# A nanobody interface with a Fur family regulator

The target is a Fur family transcriptional regulator from Alicyclobacillus.

Target sequence: MDELLQRLRSEGFRMTQERLALLQQFRDIGRIVTPAEMHQIAQERGVSVGLTTVYRLFEALTKVGATVPFLVDGTIYYTFCDADHHHHVICMRCHRLTEVRGCPTYDGLPANWEVQGHRVDWFGVCPECQTDMQQAH

Starting nanobody, numbered sequentially along the chain like the target: EVQLVESGGGLVQAGGSLRLSCAASGSISSILGMGWYRQAPGKQRVVVASITDDGDTLYSNSVKGRFTISRDNAKNTVYLQMNSLKPEDTAVYYCWLMSTRLRSYWGQGTQVTVSS

Here is the predicted structure of the unmutated complex.
């Protein structure tokens, strides 16, 4: 039995049809989203779910480490987190997200720690938004 | 690794029918659900229908009553019976699959064209 699905079930998560459709979109959306944004995008893509369903999905995914909150300019955003990868580059203008594979070298870690894991996210401006800023010329 | 192969697309007159199928192959441990999305030219990909491993179904409002999704669990195959087709159903139809490890897989798509 898949360990991740078993952990979700132990947290009271039942995979309904609505949750499956919502999870697929969240998994593949390619940007950070608020619960309200995810709800709106789902409706636009033909998935009719309530906002409460989005919150419950995010809560369940958070409990099992499949998503984490990001605080950006006072607003909390979410993205799906692959269990094997914790690195993202996020555009501060359009909120586009790109997964970064591979672990960066960390300088300045405290001496004598046994490091058992890390999470790193970068924030910046994507190439397309850089081009848009140049076009404002 | 999982591979999805769609079939059954083509050209059909308005009011006609098509049956799409999608077979999943490869190293499939468990399937949480399968379904169909479609993308019309210049539009974003939207859900058409999906089905869970226990047979629960979801349909977009635009296809309810006309389309029926079904699944053969023994063959890891999902079907979409498309009746009363309309020109607005013209799109590339994509099969998708979610594994119990929350991995998402997409087929290459099959063209459905409905002429008036």
């Amino acid at each position: 039995m898949d360990e991740l699905l078993q952990r979700l079930r132990s947290e009271g998560f039942r995979m309904t049809q609505e949750r499956l459709a919502l999870l697929q979109q969240f998994r593949d959306i390619g940007r950070i989203v608020t619960p309200a944004e995810m709800h709106q995008i789902a409706q636009e893509r033909g998935v009719s779910v309530g906002l409460t369903t989005v919150y419950r999905l995010f809560e369940a995914l958070t409990k099992v480490g499949a998503t984490v909150p990001f605080l950006v300019d006072g607003t909390i955003y979410y993205t799906f987190c692959d269990a094997d990868h914790h690195h993202h580059v996020i555009c501060m203008r359009c909120h586009r997200l790109t997964e970064v594979r591979g672990c960066p070298t960390y300088d300045g870690l405290p001496a004598n720690w046994e490091v058992q894991g890390h999470r790193v996210d970068w924030f910046g401006v994507c190439p397309e938004c850089q081009t848009d800023m140049q076009q404002a010329h | 690794e999982v591979q999805l192969v769609e079939s059954g697309g083509g050209l059909v007159q308005a009011g006609g029918s098509l049956r799409l199928s999608c077979a999943a192959s490869g190293s499939i441990s468990s399937i949480l659900g399968m379904g169909w999305y479609r993308q019309a030219p210049g539009k974003q990909r939207v859900v058409v229908a999906s089905i869970t491993d226990d047979g629960d179904t979801l349909y977009s409002n635009s296809v309810k009553g006309r389309f029926t999704i079904s699944r053969d669990n023994a063959k890891n195959t999902v079907y979409l019976q498309m009746n009363s087709l309309k020109p607005e159903d013209t799109a590339v139809y994509y099969c998708w699959l979610m594994s119990t490890r929350l991995r998402s897989y997409w087929g290459q798509g099959t063209q459905v064209t409905v002429s008036s």

All structures and effects on binding described here were computed, and none has been tested by experiment.

## CDR3 and the target's leucine-rich surface

Step 1 introduced L102K, and the variant's affinity for the target was estimated to be lower than that of the starting design. In the binder's CDR3, Leu102 had rested against target Leu4, Leu23 and Phe80, with a backbone hydrogen bond to target Arg27. The lysine variant could not be placed reliably, probably because a charged amine is costly to bury among nonpolar groups. The starting sequence remained the working design.

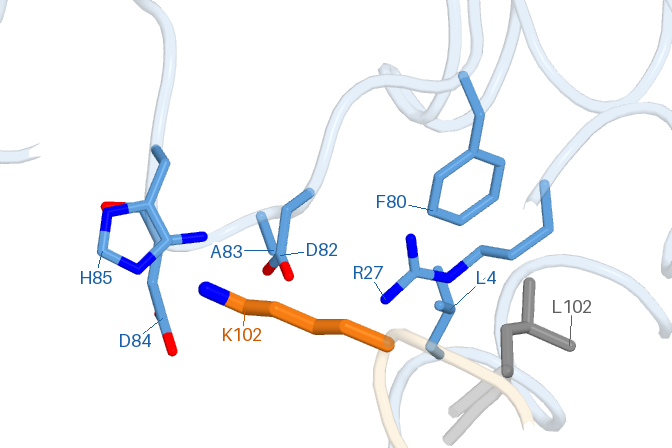
L102K laid onto the earlier pose near target Leu4, Arg27 and Phe80, with the old side chain gray, the new one orange and target residues blue. The close-ups each come from a single predicted structure, whose polar contacts are dashed; a bond that most other predictions lack is treated as absent in the text.

Step 2 combined T100D/L102F/S104N in CDR3, and the mutant was expected to bind far more avidly than the working design. Phe102 kept the leucine's contacts and extended to target Leu5 and Leu8, as a larger hydrophobic side chain might. Ser104 had hydrogen-bonded to target Asp28; Asn104 retained that bond, lay against target Gln24 and Asp28, and added a bond to the Gln24 backbone.

Asp100 looked less suitable, giving up threonine's hydrogen bond to target Asp2 and contact with Leu5 while bringing like charges together. Binder Leu32 also lost touch with target Met15 and Leu20. The gain could not be assigned to any one mutation, and all three entered the working design.

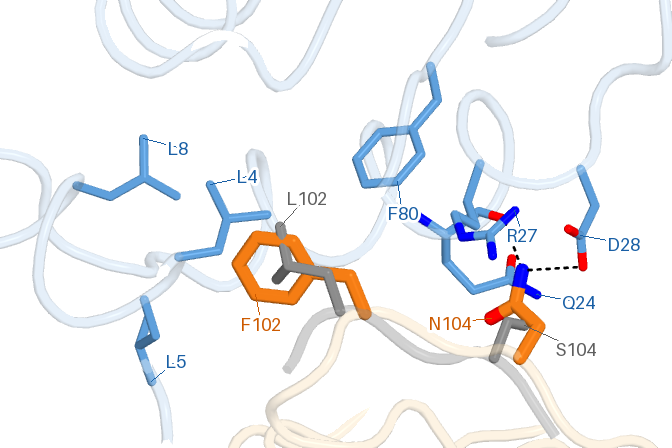
L102F and S104N beside target Leu4, Leu5, Leu8, Gln24, Asp28 and Phe80.

Following T52H/W96S/M98F in step 3, the complex was predicted to be much less stable. Thr52 in CDR2 had touched target Gln17 and Leu20, while Trp96 and Met98 in CDR3 covered target Leu20 and Gln24, the methionine also reaching Leu23 and Arg27. No dependable binding mode emerged. Removing the indole may have left a gap while rigid rings crowded the other sites, and the mutations were discarded.

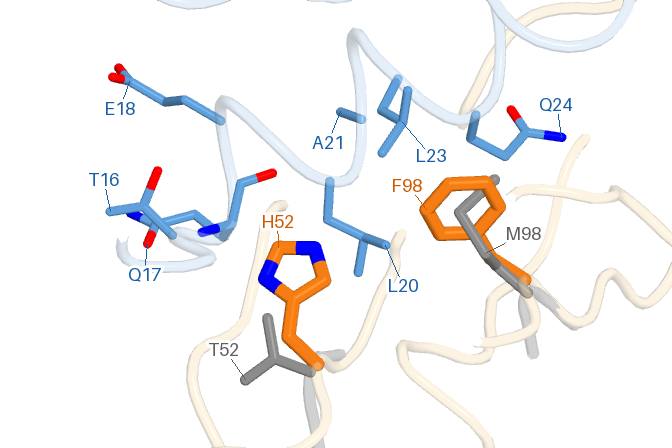
M98F and T52H superimposed on the earlier pose, near target Gln17, Leu20, Leu23 and Gln24.

Step 4 tested F102E alone, and the estimated affinity fell far below that of the working design. The ring that had joined target Leu4, Leu5, Leu8, Leu23 and Phe80 became a carboxylate, and the model no longer settled on a position for the binder. Together with the lysine result, this suggested that the site disfavored charge of either sign. Phe102 stayed.

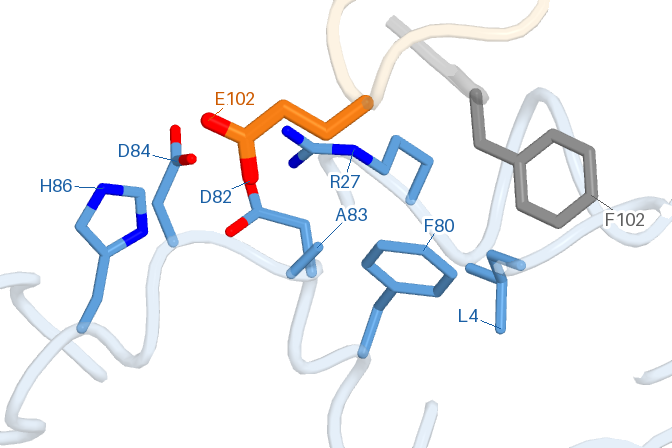
F102E overlaid on the earlier pose beside target Leu4, Arg27 and Phe80.

The D100E/F102L/N104S mutant of step 5 was expected to bind much less avidly than the working design. It restored the original residues at 102 and 104 and lengthened the acidic side chain near target Asp2. Its placement was too uncertain to describe contacts. A plausible reading was that it surrendered the ring's reach and the asparagine's bond to target Gln24 while retaining a possible repulsion. It was not kept.

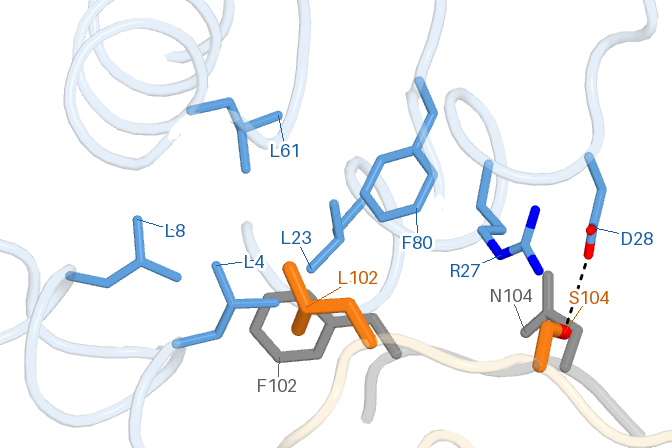
F102L and N104S with target Leu4, Leu8, Leu23, Arg27, Asp28 and Phe80.

## The polar edge at target Gln24 and Asp28

After L58K/F102I/N104Q in step 6, the modeled complex was less stable. Lys58 in CDR2 touched target Gln17, as leucine had. Ile102 contacted target Leu23, Arg27 and Phe80 but missed Leu4, Leu5 and Leu8. The longer Gln104 hydrogen-bonded to target Gln24, losing the bonds to that residue's backbone and to Asp28.

The binder also shifted. Its Ser50 and Thr52 gained hydrogen bonds to target Gln17 and the Met15 backbone, respectively, while framework Tyr37 and Val46 left target Gln24 and Arg45. The new bonds apparently did not repay the losses, and the working design stood.

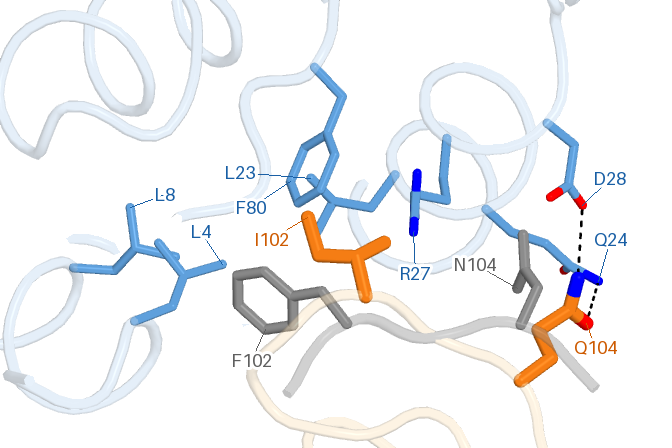
F102I and N104Q near target Leu4, Leu8, Leu23, Gln24, Asp28 and Phe80.

Step 7 made the single mutation N104A, for which the computed affinity was far lower than that of the working design. A methyl group cannot replace the amide's hydrogen bonds to the target's Gln24 backbone and Asp28, and no credible arrangement of the complex was found. This isolated position 104 as important, probably through those bonds, and asparagine was retained.

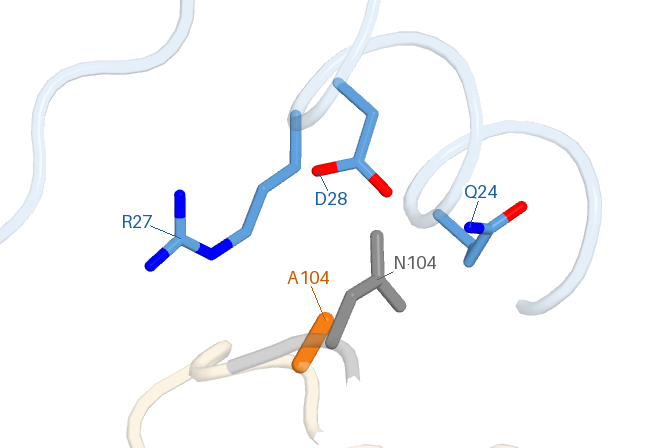
N104A facing target Gln24, Arg27 and Asp28.

Step 8 brought L32V/W96Y/N104R, and this mutant was predicted to bind much more weakly than the working design. It shortened the CDR1 residue touching target Leu5, reduced the ring over target Leu20 and Gln24, and replaced the compact amide at 104. Arginine could in principle pair with target Asp28, but it is long and target Arg27 lies nearby. The binding geometry was unresolved, leaving the cause open, and the set was dropped.

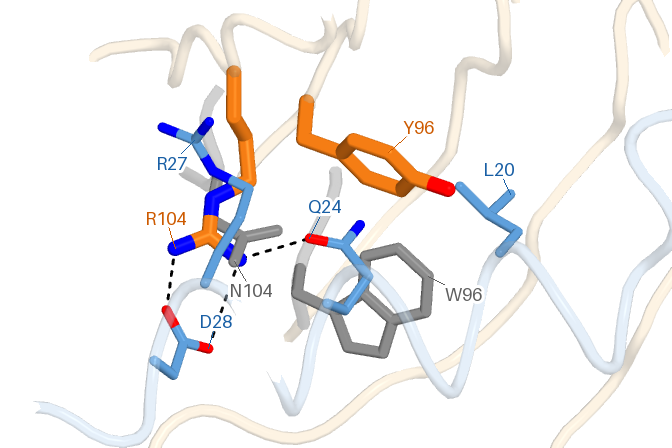
N104R and W96Y beside target Leu20, Gln24, Arg27 and Asp28.

## CDR1 and the loops around it

With G33Y/D56L/R103Q in step 9, the complex was predicted to lose much of its stability. Gly33 in CDR1 had only grazed target Leu20, Asp56 in CDR2 had lain against target Gln17, and Arg103 in CDR3 had sat near the similarly charged target Arg27. Removing that repulsion might have seemed helpful, but the variant had no well-defined position on the target. Tyrosine may have lacked room where glycine had been, although the mutations were not separated. None was adopted.

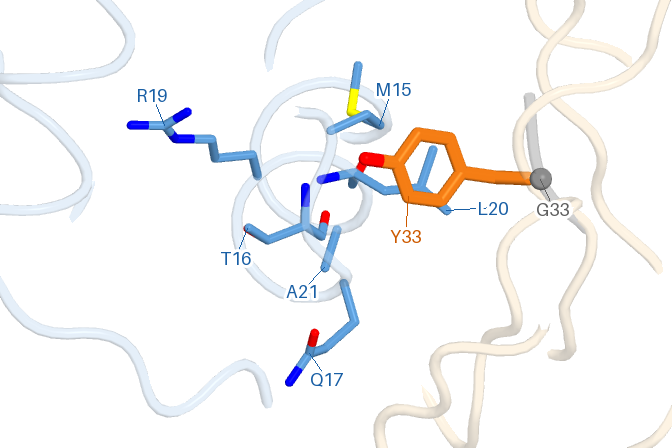
G33Y laid onto the earlier pose near target Met15, Gln17 and Leu20.

Step 10 introduced L32D, and the variant's affinity was estimated to be higher than that of the working design. Asp32 preserved the contact with target Leu5 and added one with target Asp2, despite their shared charge, so the local chemistry hardly explained the result.

Elsewhere, binder Ser30 reached target Met1 and binder Asp53 formed a salt bridge with target Arg9. Against this, binder Arg101 approached target Arg7, Thr52 left target Gln17, and Met98 left target Leu23 and Arg27. The benefit may have come from this wider rearrangement. L32D joined the working design.

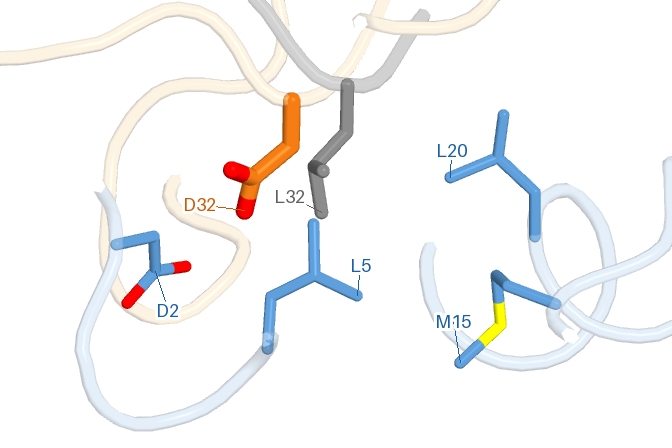
L32D among target Asp2, Leu5, Met15 and Leu20.

## The center and ends of CDR3

The W96Q/M98A/S99R mutant of step 11 was expected to bind far less avidly than the working design. Trp96 had covered target Gln24, Met98 had touched target Leu20 and Gln24, and Ser99 had only brushed target Asp2. Arginine offered a possible partner for that acid, yet the model found no convincing complex. As in step 3, losing the tryptophan and methionine may have undermined the fit against the target helix. The variant was set aside.

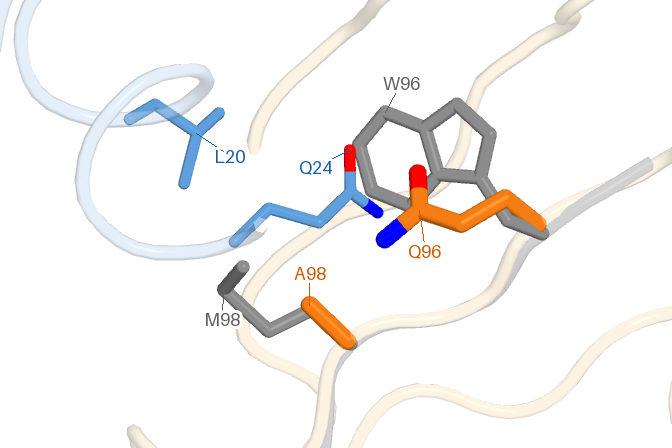
M98A and W96Q superimposed on the earlier pose over target Leu20 and Gln24.

Following N104F in step 12, the modeled complex was much less stable. Asn104 had been bonding to target Asp28 and to both the backbone and side chain of target Gln24. The phenyl ring could supply none of these bonds, and the binder's location became uncertain. Since both alanine and phenylalanine fared poorly, polar recognition seemed to matter here more than bulk. Asn104 remained.

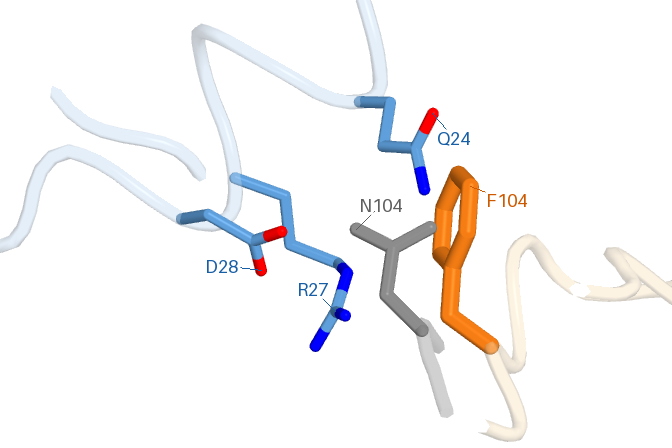
N104F next to target Gln24, Arg27 and Asp28.

## The flanks around the target's N-terminus

Step 13 combined D32I/D100T/N104S, and the estimated affinity was far below that of the working design. Ile32 touched target Leu5 and Leu20 instead of Asp2 and Leu5, and Thr100 exchanged target Asp2 for Leu5. Ser104 held target Asp28 but not Gln24. Binder Thr52 and Met98 recovered earlier contacts, while the Asp53 salt bridge to target Arg9 and the Arg101 backbone bond to target Asp2 disappeared. Phe102 was still present, so it evidently could not sustain the predicted gains alone. The mutations were not kept.

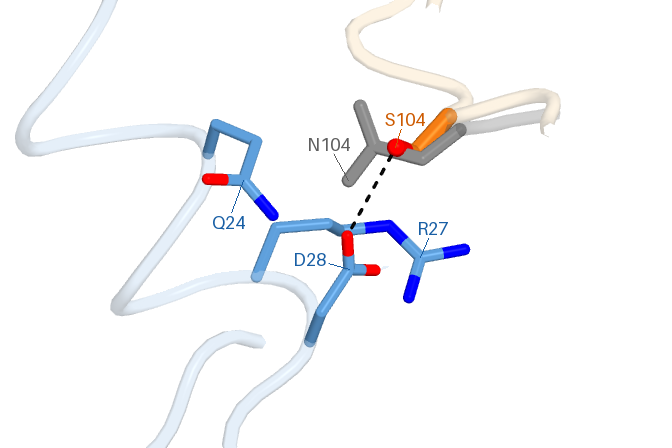
N104S opposite target Gln24, Arg27 and Asp28.

In step 14, the D32V/L58V/R103S mutant was predicted to bind much less avidly than the working design. Val32 met target Leu5 and Met15 but left Asp2, and Val58 maintained leucine's contact with target Gln17. Arg103, although close to target Arg27, had by now formed a salt bridge with target Asp82; serine lost that bridge and scarcely reached Arg27. Binder Asp100 and Arg101 also lost interactions with target Asp2. These losses may have outweighed the relief of repulsion, and the working design was unchanged.

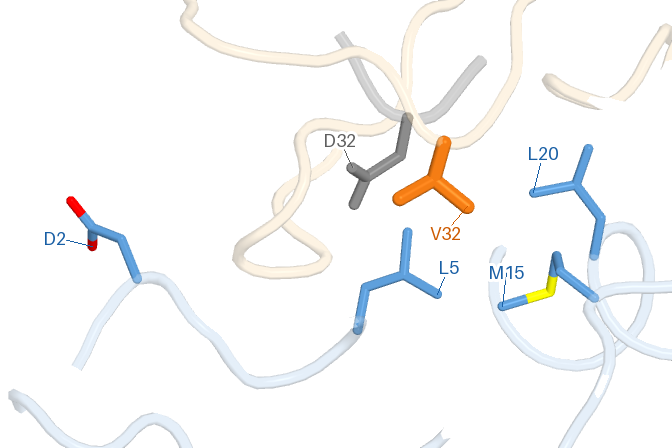
D32V near target Asp2, Leu5, Met15 and Leu20.

After D32L/S99Q/R103S in step 15, the computed stability of the complex was far lower. Leu32 touched only target Leu5, and neither Gln99 nor Ser103 made a persistent target contact. The salt bridges from binder Arg103 to target Asp82 and from binder Asp53 to target Arg9 were both absent. Arg103 removal was shared with the previous step, making it a suspect, though it was never tested alone. This set too was discarded.

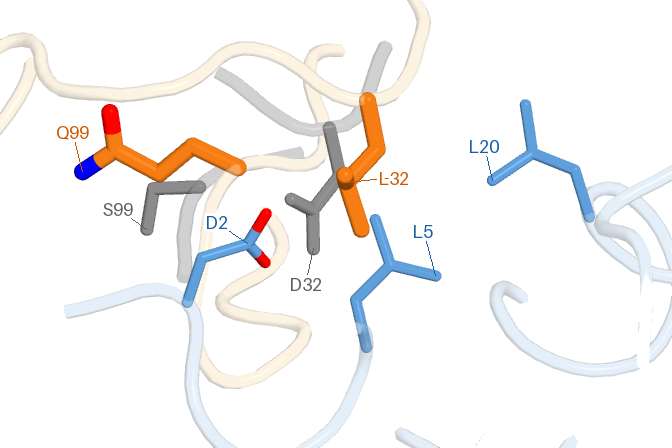
D32L and S99Q with target Asp2, Leu5 and Leu20.

Step 16 introduced D53P/F102S/R103H, and the variant's affinity was estimated to be much lower than that of the working design. Proline in CDR2 removed the partner of target Arg9, serine replaced the ring in the target's leucine cluster, and histidine replaced the partner of target Asp82. No trustworthy model of the complex resulted. The loss of hydrophobic surface at 102 fitted earlier findings, but any of these mutations could have contributed, and none was carried forward.

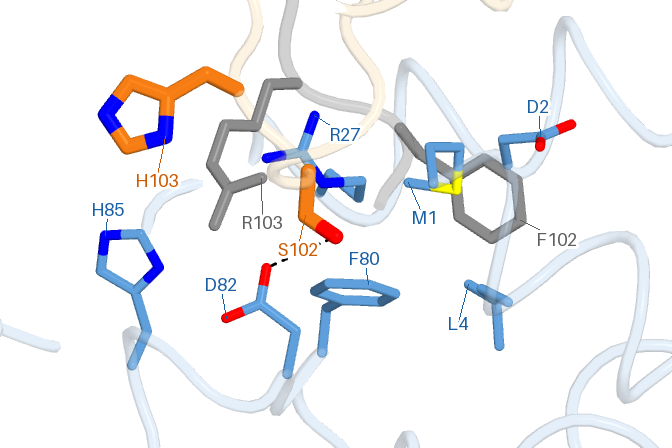
F102S and R103H near target Leu4, Arg27, Phe80 and Asp82.

The D32L/D54G/R101S mutant of step 17 was expected to bind more avidly than the working design. Leu32 kept the contact with target Leu5 without placing a charge beside target Asp2. In CDR2, Asp54 had only skimmed target Arg9, and glycine made no lasting contact. Arg101 had made backbone bonds to target Asp2 and Arg27, touched Leu4 and paired with Asp82, but it also lay near target Arg7; Ser101 simply rested against Asp2.

Binder Gln44 gained a hydrogen bond to the target's Glu44 backbone, and Thr52 and Leu58 gained contacts with target Gln17 and Glu18, respectively, while the Asp53 salt bridge was lost. Reduced repulsion and a resettled interface may have helped, but the individual contributions were unresolved. All three mutations were kept.

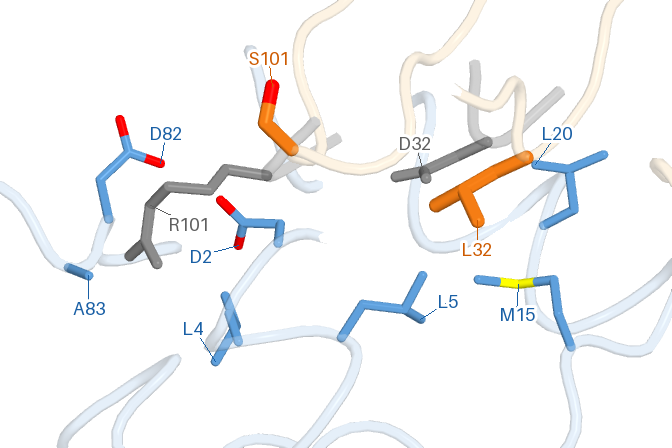
R101S and D32L near target Asp2, Leu4, Leu5 and Asp82.

## What the target asks of a binder

The step 17 variant was the best overall, with predicted binding far stronger than at the start and an interface modeled with moderate confidence. Position 32 had returned to leucine, leaving D54G/T100D/R101S/L102F/S104N as the net change.

Final nanobody: EVQLVESGGGLVQAGGSLRLSCAASGSISSILGMGWYRQAPGKQRVVVASITDGGDTLYSNSVKGRFTISRDNAKNTVYLQMNSLKPEDTAVYYCWLMSDSFRNYWGQGTQVTVSS

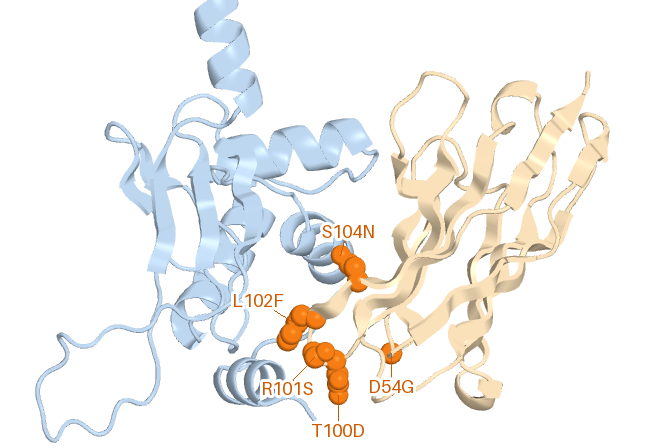
The final complex, with the target pale blue, the binder pale orange and the side chains that differ from the start shown as orange spheres.

The predictions favored a large hydrophobic residue at binder position 102, with phenylalanine spanning target Leu4, Leu5, Leu8, Leu23 and Phe80. At 104 they favored asparagine, a compact amide able to bond to both the target's Gln24 backbone and Asp28. Single mutations argued most directly against charge at 102 and nonpolar side chains at 104.

Combined mutations gave weaker support for retaining Trp96 and Met98 over target Leu20 and Gln24, and Arg103 near the target's acidic loop, where its final partner was Asp84. Around this core, binder Thr52, Asp56 and Leu58 met target Gln17, framework Tyr37 bonded to target Gln24, and framework Gln44, Val46 and Val47 held the target's Glu44 to Val47 segment. Position 32 accepted leucine or aspartate depending on its surroundings. The predictions thus favored preserving the aromatic anchor and its neighboring hydrogen bonds, and treating charge changes at the edges with caution, since neither a salt bridge nor a like-charge contact alone foretold the outcome.